# Changing a nanobody against a DUF1573 domain-containing protein, one design at a time

The target is a DUF1573 domain-containing protein from Bacteroidota, numbered along the chain shown: MKKFIITAFIAVSGMIAQAQTTPEVENKKQADIAFDKETHDFGAIPQNIPATYTFTFKNSGKEPLIVTNAVASCGCTTPEWTKEPIMPGKKGFIKATYNAASLGVFNKAVTVMSNGKKGTLTLYIKGDVKAPGEIQPGSKTVN
The starting binder is a nanobody, also numbered straight along its chain: QVQLQESGGGLVQAGGSLRLSCAASGNIISSYANGWYRQAPGKEREFVAAILPNGQTSYADSVKGRFTISRDNAKNTVYLQMNSLKPEDTAVYYCASGNFRYWGQGTQVTVSS

Every structure and every outcome below comes from computation; nothing here was measured in a lab.

## 1. F100L

The F100L substitution is predicted to reduce affinity for the target, and by a large margin. Phe100 sits in CDR3 of the binder, where it rests against the target's Pro85 and Met87. With Leu100 the model no longer settles on a reliable way of docking. Leucine is still greasy, but it is smaller and has no aromatic ring, so it may cover that proline and methionine less well. The starting binder stays the running best.

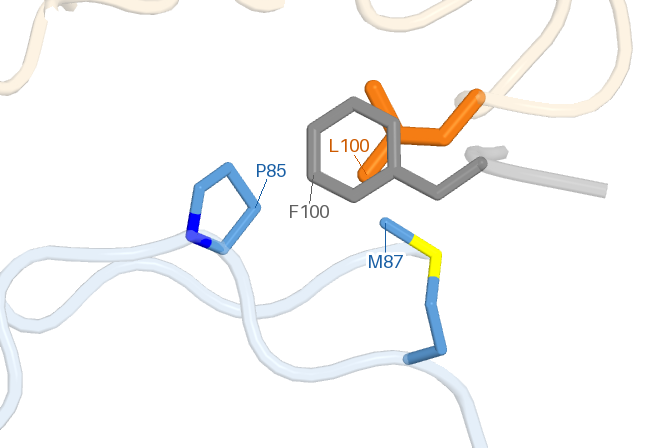
Close-up of F100L, with the old side chain in gray, the new one in orange, and target residues Pro85 and Met87 in blue. Dashes in these pictures mark polar contacts in a single prediction; the text counts only contacts that most of the models share.

## 2. L52G

If L52G is introduced into the binder, binding to the target is expected to weaken greatly. Leu52, in CDR2, lies against Ile66 and Pro85 of the target. Glycine has no side chain, so those contacts have nothing to replace them, and the prediction gives no trustworthy placement of the binder. The likely reason is simply lost hydrophobic surface. The running best is unchanged.

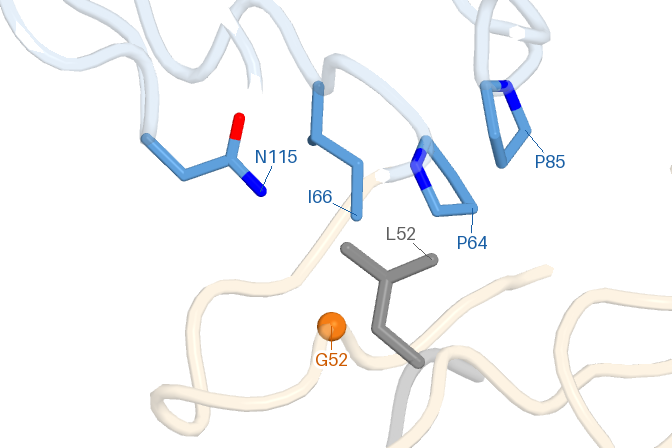
Close-up of L52G, with target residues Pro64, Ile66, Pro85 and Asn115.

## 3. N99L

Carrying N99L, the binder forms a modelled interaction with the target that is far weaker than that of the running best. Asn99 is a CDR3 residue touching the target's Pro64 and Met87. Leucine is about the same size but lacks the polar amide, and the binder's position on the target becomes uncertain. You might expect leucine to suit a proline and a methionine, so the contacts alone don't explain this result. The starting binder is kept.

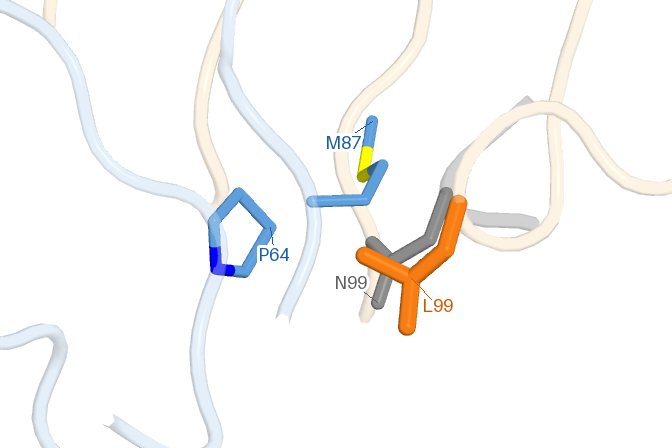
Close-up of N99L, laid onto the earlier design's pose, with target residues Pro64 and Met87.

## 4. S58W

The S58W substitution is predicted to be neutral with respect to affinity for the target. The binder does not stay put, though. Ser58, in CDR2, touches the target's Ile66, and its side chain hydrogen-bonds to the backbone of Lys83. Trp58 instead meets Met87, Pro88 and Lys90 in a different pose. Tryptophan is far bulkier than serine, which may be why the old arrangement isn't kept. With no predicted gain, the change isn't carried forward.

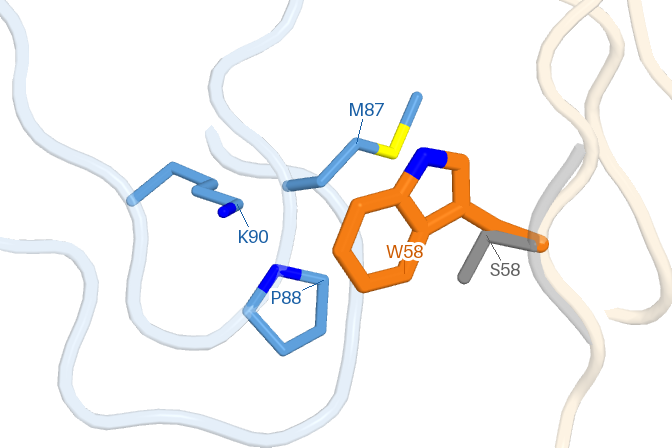
Close-up of S58W, with the old binder laid onto the new pose and target residues Met87, Pro88 and Lys90.

## 5. A33L, N34D and N99Y

If A33L, N34D and N99Y are introduced into the binder together, binding to the target is predicted to weaken greatly. In the running best, Ala33 (CDR1) touches the target's Pro64, Asn34 (CDR1) has no lasting contact with the target, and Asn99 (CDR3) touches Pro64 and Met87. The triple change leaves no dependable pose to read contacts from. Two side chains get bigger and one gains a negative charge, and this design can't say which of them matters. The starting binder remains the one to beat.

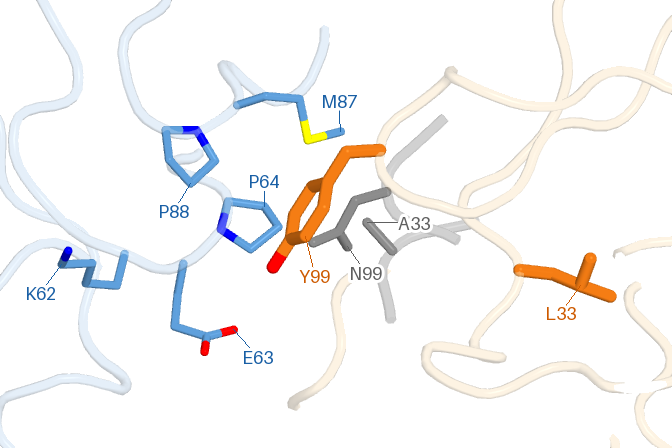
Close-up of N99Y and A33L, laid onto the earlier design's pose, with target residues Lys62, Glu63, Pro64, Met87 and Pro88.

## 6. A33W

Carrying A33W, the binder forms a predicted interaction with the target that is much weaker than that of the running best. Ala33 is a small CDR1 residue sitting against the target's Pro64. Replacing it with tryptophan leaves the model unsure how the two proteins fit together. The plain inference is size: there may not be room for such a large ring system here. The running best stays as it was.

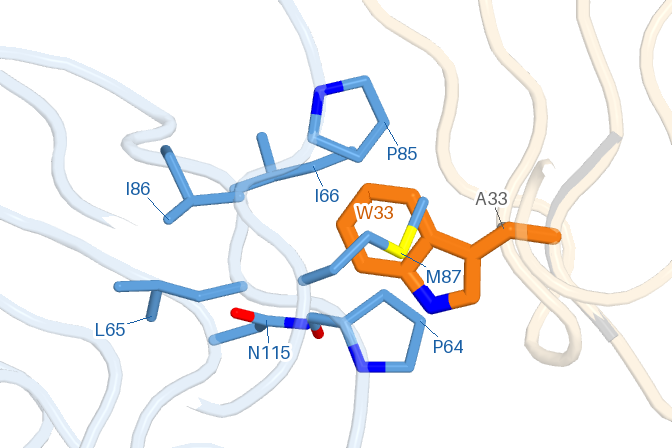
Close-up of A33W, laid onto the earlier design's pose, with target residues Pro64, Leu65, Ile66, Pro85, Ile86, Met87 and Asn115.

## 7. Q56L

The Q56L substitution is predicted to enhance affinity for the target. Gln56, in CDR2, makes only slight contact with the target's Thr68 and Asn115. Leu56 sits firmly against both and also reaches Ile66. Elsewhere, the binder's Tyr37 now packs against Glu84. A greasy side chain probably suits Ile66 better than glutamine's polar amide does. This design becomes the running best, so Leu56 is carried forward.

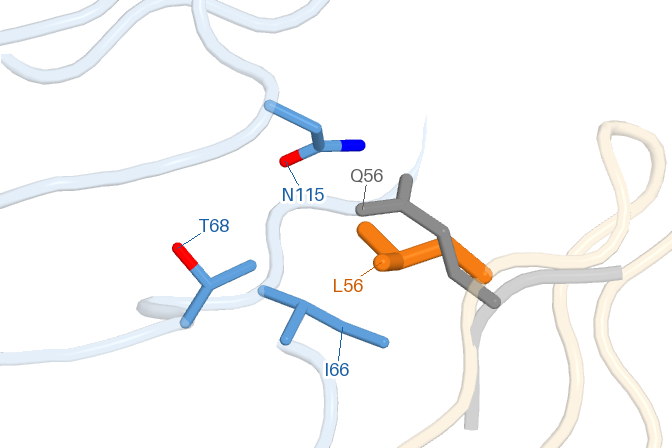
Close-up of Q56L, with target residues Ile66, Thr68 and Asn115.

## 8. T57V, S58F and Y59N

If T57V, S58F and Y59N are introduced into the binder, binding to the target is expected to weaken by a large margin. All three positions are in CDR2. Thr57 and Tyr59 only graze the target, at Ile66 and Lys83 respectively, while Ser58 touches Ile66 and hydrogen-bonds to the backbone of Lys83. The changed binder has no pose the model can stand behind. Phenylalanine can't make serine's side-chain hydrogen bond, which may contribute, but the three changes can't be separated. The Leu56 design stays in front.

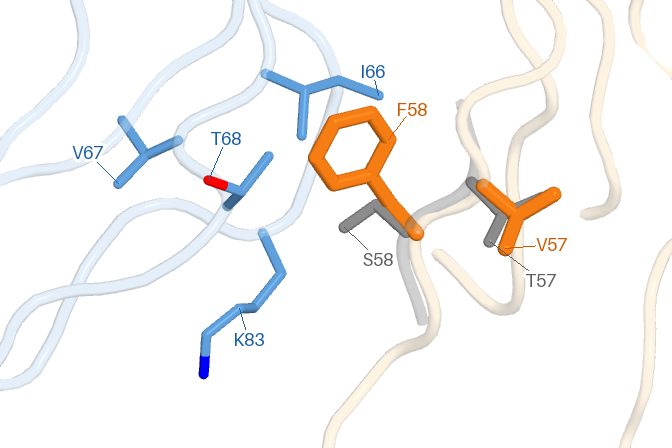
Close-up of S58F and T57V, laid onto the earlier design's pose, with target residues Ile66, Val67, Thr68 and Lys83.

## 9. A33L

Carrying A33L on its own, the binder forms a modelled interaction with the target that roughly matches that of the running best. Ala33 touches only Pro64 on the target; Leu33 touches Pro64, Pro85 and Met87. The binder's Leu52 also picks up Asn115. Against that, Leu56 loses Ile66 and Asn99 loses Met87. The larger greasy side chain gains contact locally, and the losses elsewhere may cancel it out. The change is not kept.

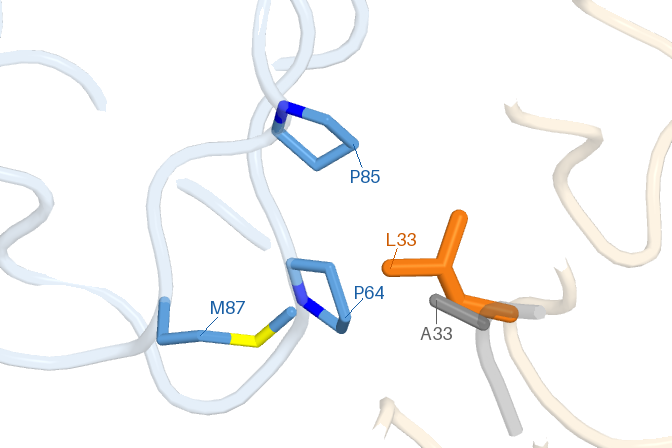
Close-up of A33L, with target residues Pro64, Pro85 and Met87.

## 10. F100R

The F100R substitution is predicted to enhance affinity for the target. Phe100, in CDR3, packs against the target's Pro85 and Met87. Arg100 gives up Pro85, keeps Met87, and forms a salt bridge with Glu84. The opposite charges are the likely reason: arginine can pair with that glutamate, and phenylalanine can't. This is the new running best, now carrying both Leu56 and Arg100.

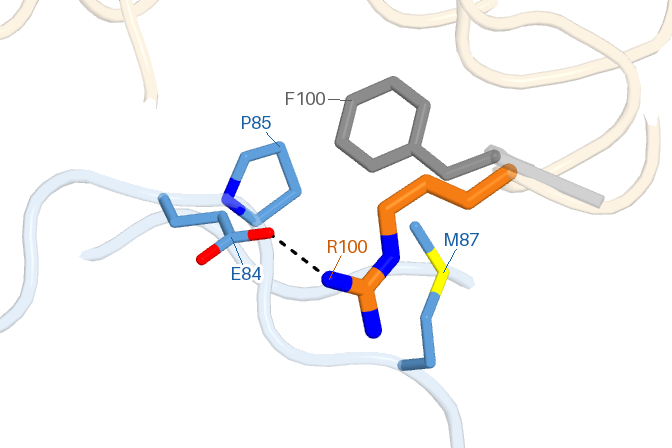
Close-up of F100R, with target residues Glu84, Pro85 and Met87.

## 11. L56F, S58D and R100Q

If L56F, S58D and R100Q are introduced into the binder, binding to the target is predicted to weaken greatly. Before the change, Leu56 covers the target's Ile66, Thr68 and Asn115, Ser58 touches Ile66 and bonds to the backbone of Lys83, and Arg100 pairs with Glu84. Afterward, no reliable docked arrangement emerges. Glutamine is uncharged, so the salt bridge can't form, but the other two changes may matter just as much. The running best holds.

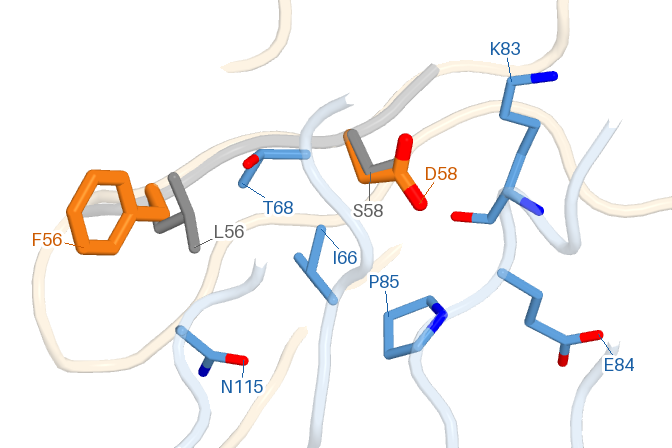
Close-up of L56F and S58D, laid onto the earlier design's pose, with target residues Ile66, Thr68, Lys83, Glu84, Pro85 and Asn115.

## 12. L52I, L56N and T57L

Carrying L52I, L56N and T57L, the binder forms a predicted interaction with the target that is weaker than that of the running best. In CDR2, Ile52 gives up Pro64, keeps Ile66 and Pro85, and adds Asn115. Asn56 now only skims Ile66, Thr68 and Asn115, where Leu56 sat firmly. Leu57 touches Ile66 as lightly as Thr57 did. Arg100 even gains contacts, including a hydrogen bond to the backbone of Pro85. Swapping a greasy residue for a polar one at 56 could account for the loss, though the three changes came together. None is kept.

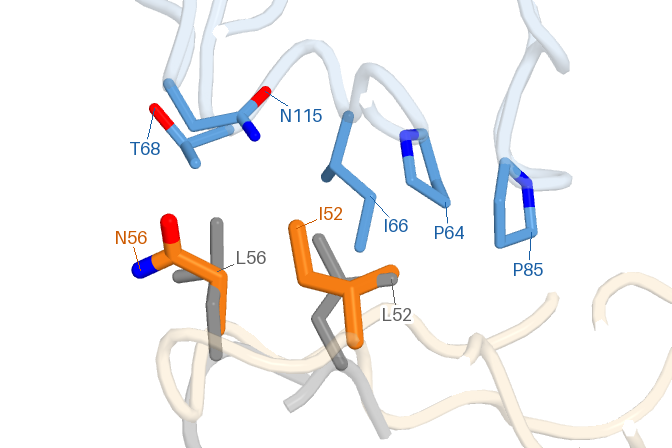
Close-up of L52I and L56N, with target residues Pro64, Ile66, Thr68, Pro85 and Asn115.

## 13. S58W, on the newer background

The S58W substitution, now made alongside Leu56 and Arg100, is predicted to reduce affinity for the target by a large margin. Ser58's contact with Ile66 and its hydrogen bond to the backbone of Lys83 both disappear. The binder moves to another pose, where Trp58 touches the target's Thr68, Met113 and Thr120 and hydrogen-bonds to the backbone of Ser114. Tryptophan's bulk again seems hard to fit in the original arrangement. Ser58 stays.

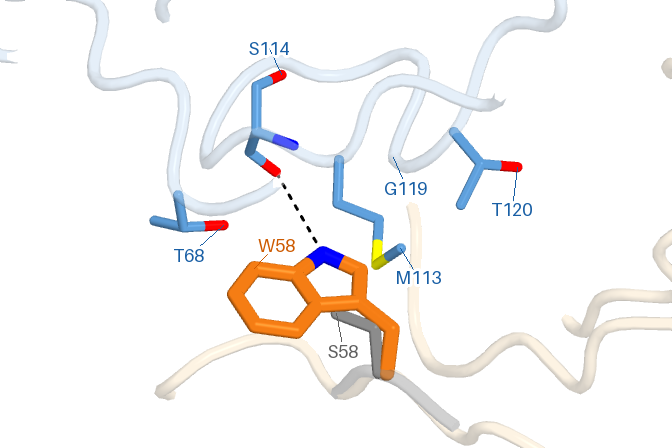
Close-up of S58W, with the old binder laid onto the new pose and target residues Thr68, Met113, Ser114, Gly119 and Thr120.

## 14. L56K, S58G and N99R

If L56K, S58G and N99R are introduced into the binder, binding to the target is expected to weaken greatly. Leu56 and Ser58 have the CDR2 contacts described above, and Asn99 in CDR3 touches Met87. With all three replaced, the modelled complex can't be trusted. Glycine has no side chain to bond with the backbone of Lys83, and lysine puts a charge where a greasy group sat. Either could hurt, as could Arg99. The running best is unchanged.

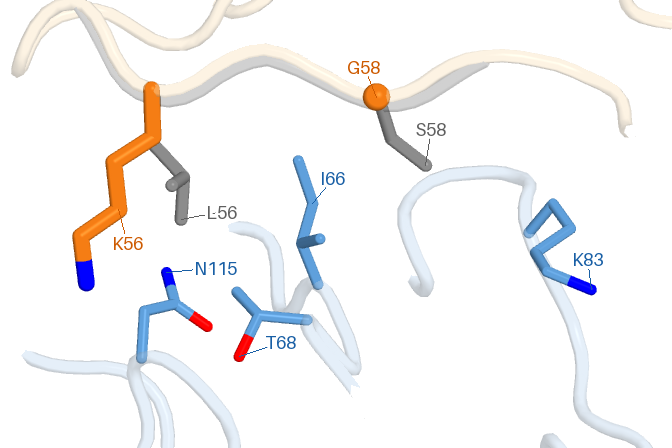
Close-up of L56K and S58G, laid onto the earlier design's pose, with target residues Ile66, Thr68, Lys83 and Asn115.

## 15. L56H

Carrying L56H, the binder forms a computed interaction with the target that is far weaker than that of the running best. This is a single change, so the effect belongs to position 56. Leu56 touches Ile66, Thr68 and Asn115; His56 keeps only Asn115. Histidine is more polar than leucine, which probably makes it a poorer partner for Ile66. Leu56 is retained.

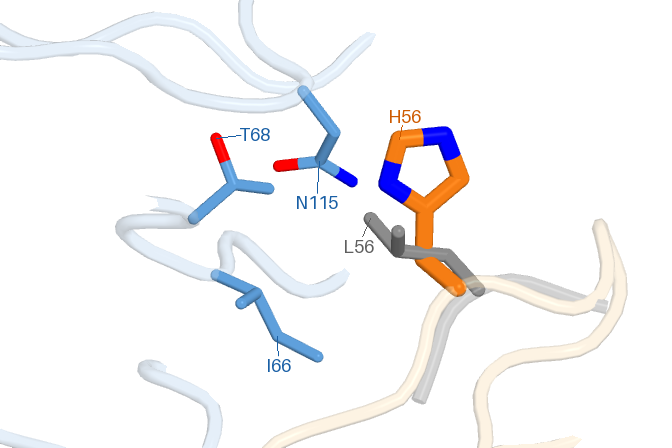
Close-up of L56H, with target residues Ile66, Thr68 and Asn115.

## 16. S31T, A33L and L56I

The combined S31T, A33L and L56I substitution is predicted to enhance affinity for the target. Residue 31, in CDR1, has no lasting target contact before or after. Leu33 touches Pro64 and Pro85, where Ala33 had only Pro64. Ile56 keeps Ile66 but gives up Thr68 and Asn115, while Leu52 trades Pro85 for Asn115. Extra greasy surface at 33 may help, but A33L alone was neutral on an earlier background, so the credit can't be assigned. All three changes are carried forward.

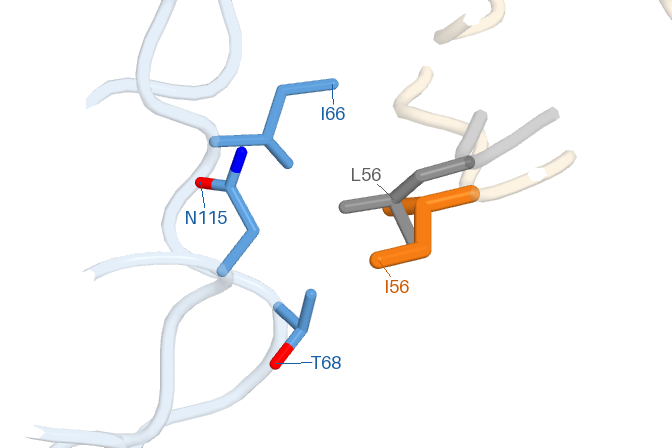
Close-up of L56I, with target residues Ile66, Thr68 and Asn115.

## The best design

This last design is the overall best, predicted to bind far more strongly than the starting nanobody. It differs from it by S31T, A33L, Q56I and F100R: QVQLQESGGGLVQAGGSLRLSCAASGNIISTYLNGWYRQAPGKEREFVAAILPNGITSYADSVKGRFTISRDNAKNTVYLQMNSLKPEDTAVYYCASGNRRYWGQGTQVTVSS

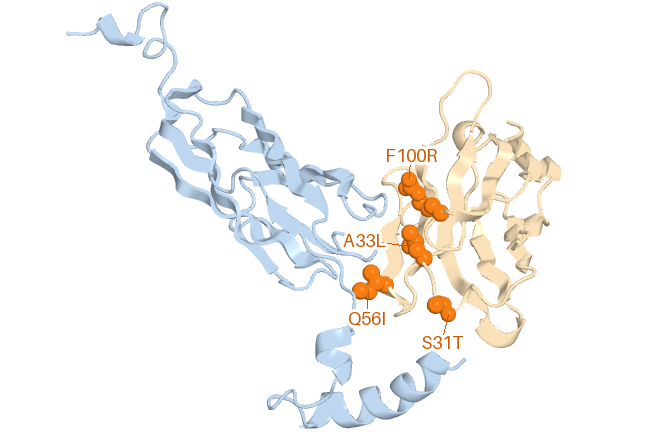
The whole final complex, with the target in pale blue, the binder in pale orange, and the side chains that differ from the start as orange spheres.

## What this target wants from a binder

The predictions favor a greasy CDR2 facing the target's Ile66. Position 56 does best with leucine or isoleucine; histidine alone is costly, and the designs with asparagine, lysine or phenylalanine there also lose, though alongside other changes. Keep a sizeable aliphatic residue at 52, since glycine fails badly.

At 58, keep the small, polar serine that bonds to the backbone of Lys83. Tryptophan shifts the pose and never helps. At 100, arginine is favored for its charge pairing with Glu84, and leucine is to be avoided. At 99, keep asparagine: leucine alone is poor, for reasons the contacts don't show. At 33, leucine is tolerated and may help in combination, but tryptophan is too much.

The binder's Tyr37, Phe47, Ala50 and Asp61 also touch the target, with Asp61 forming a salt bridge to Lys83. They were never varied, so keeping them is a sensible default, not a tested lesson.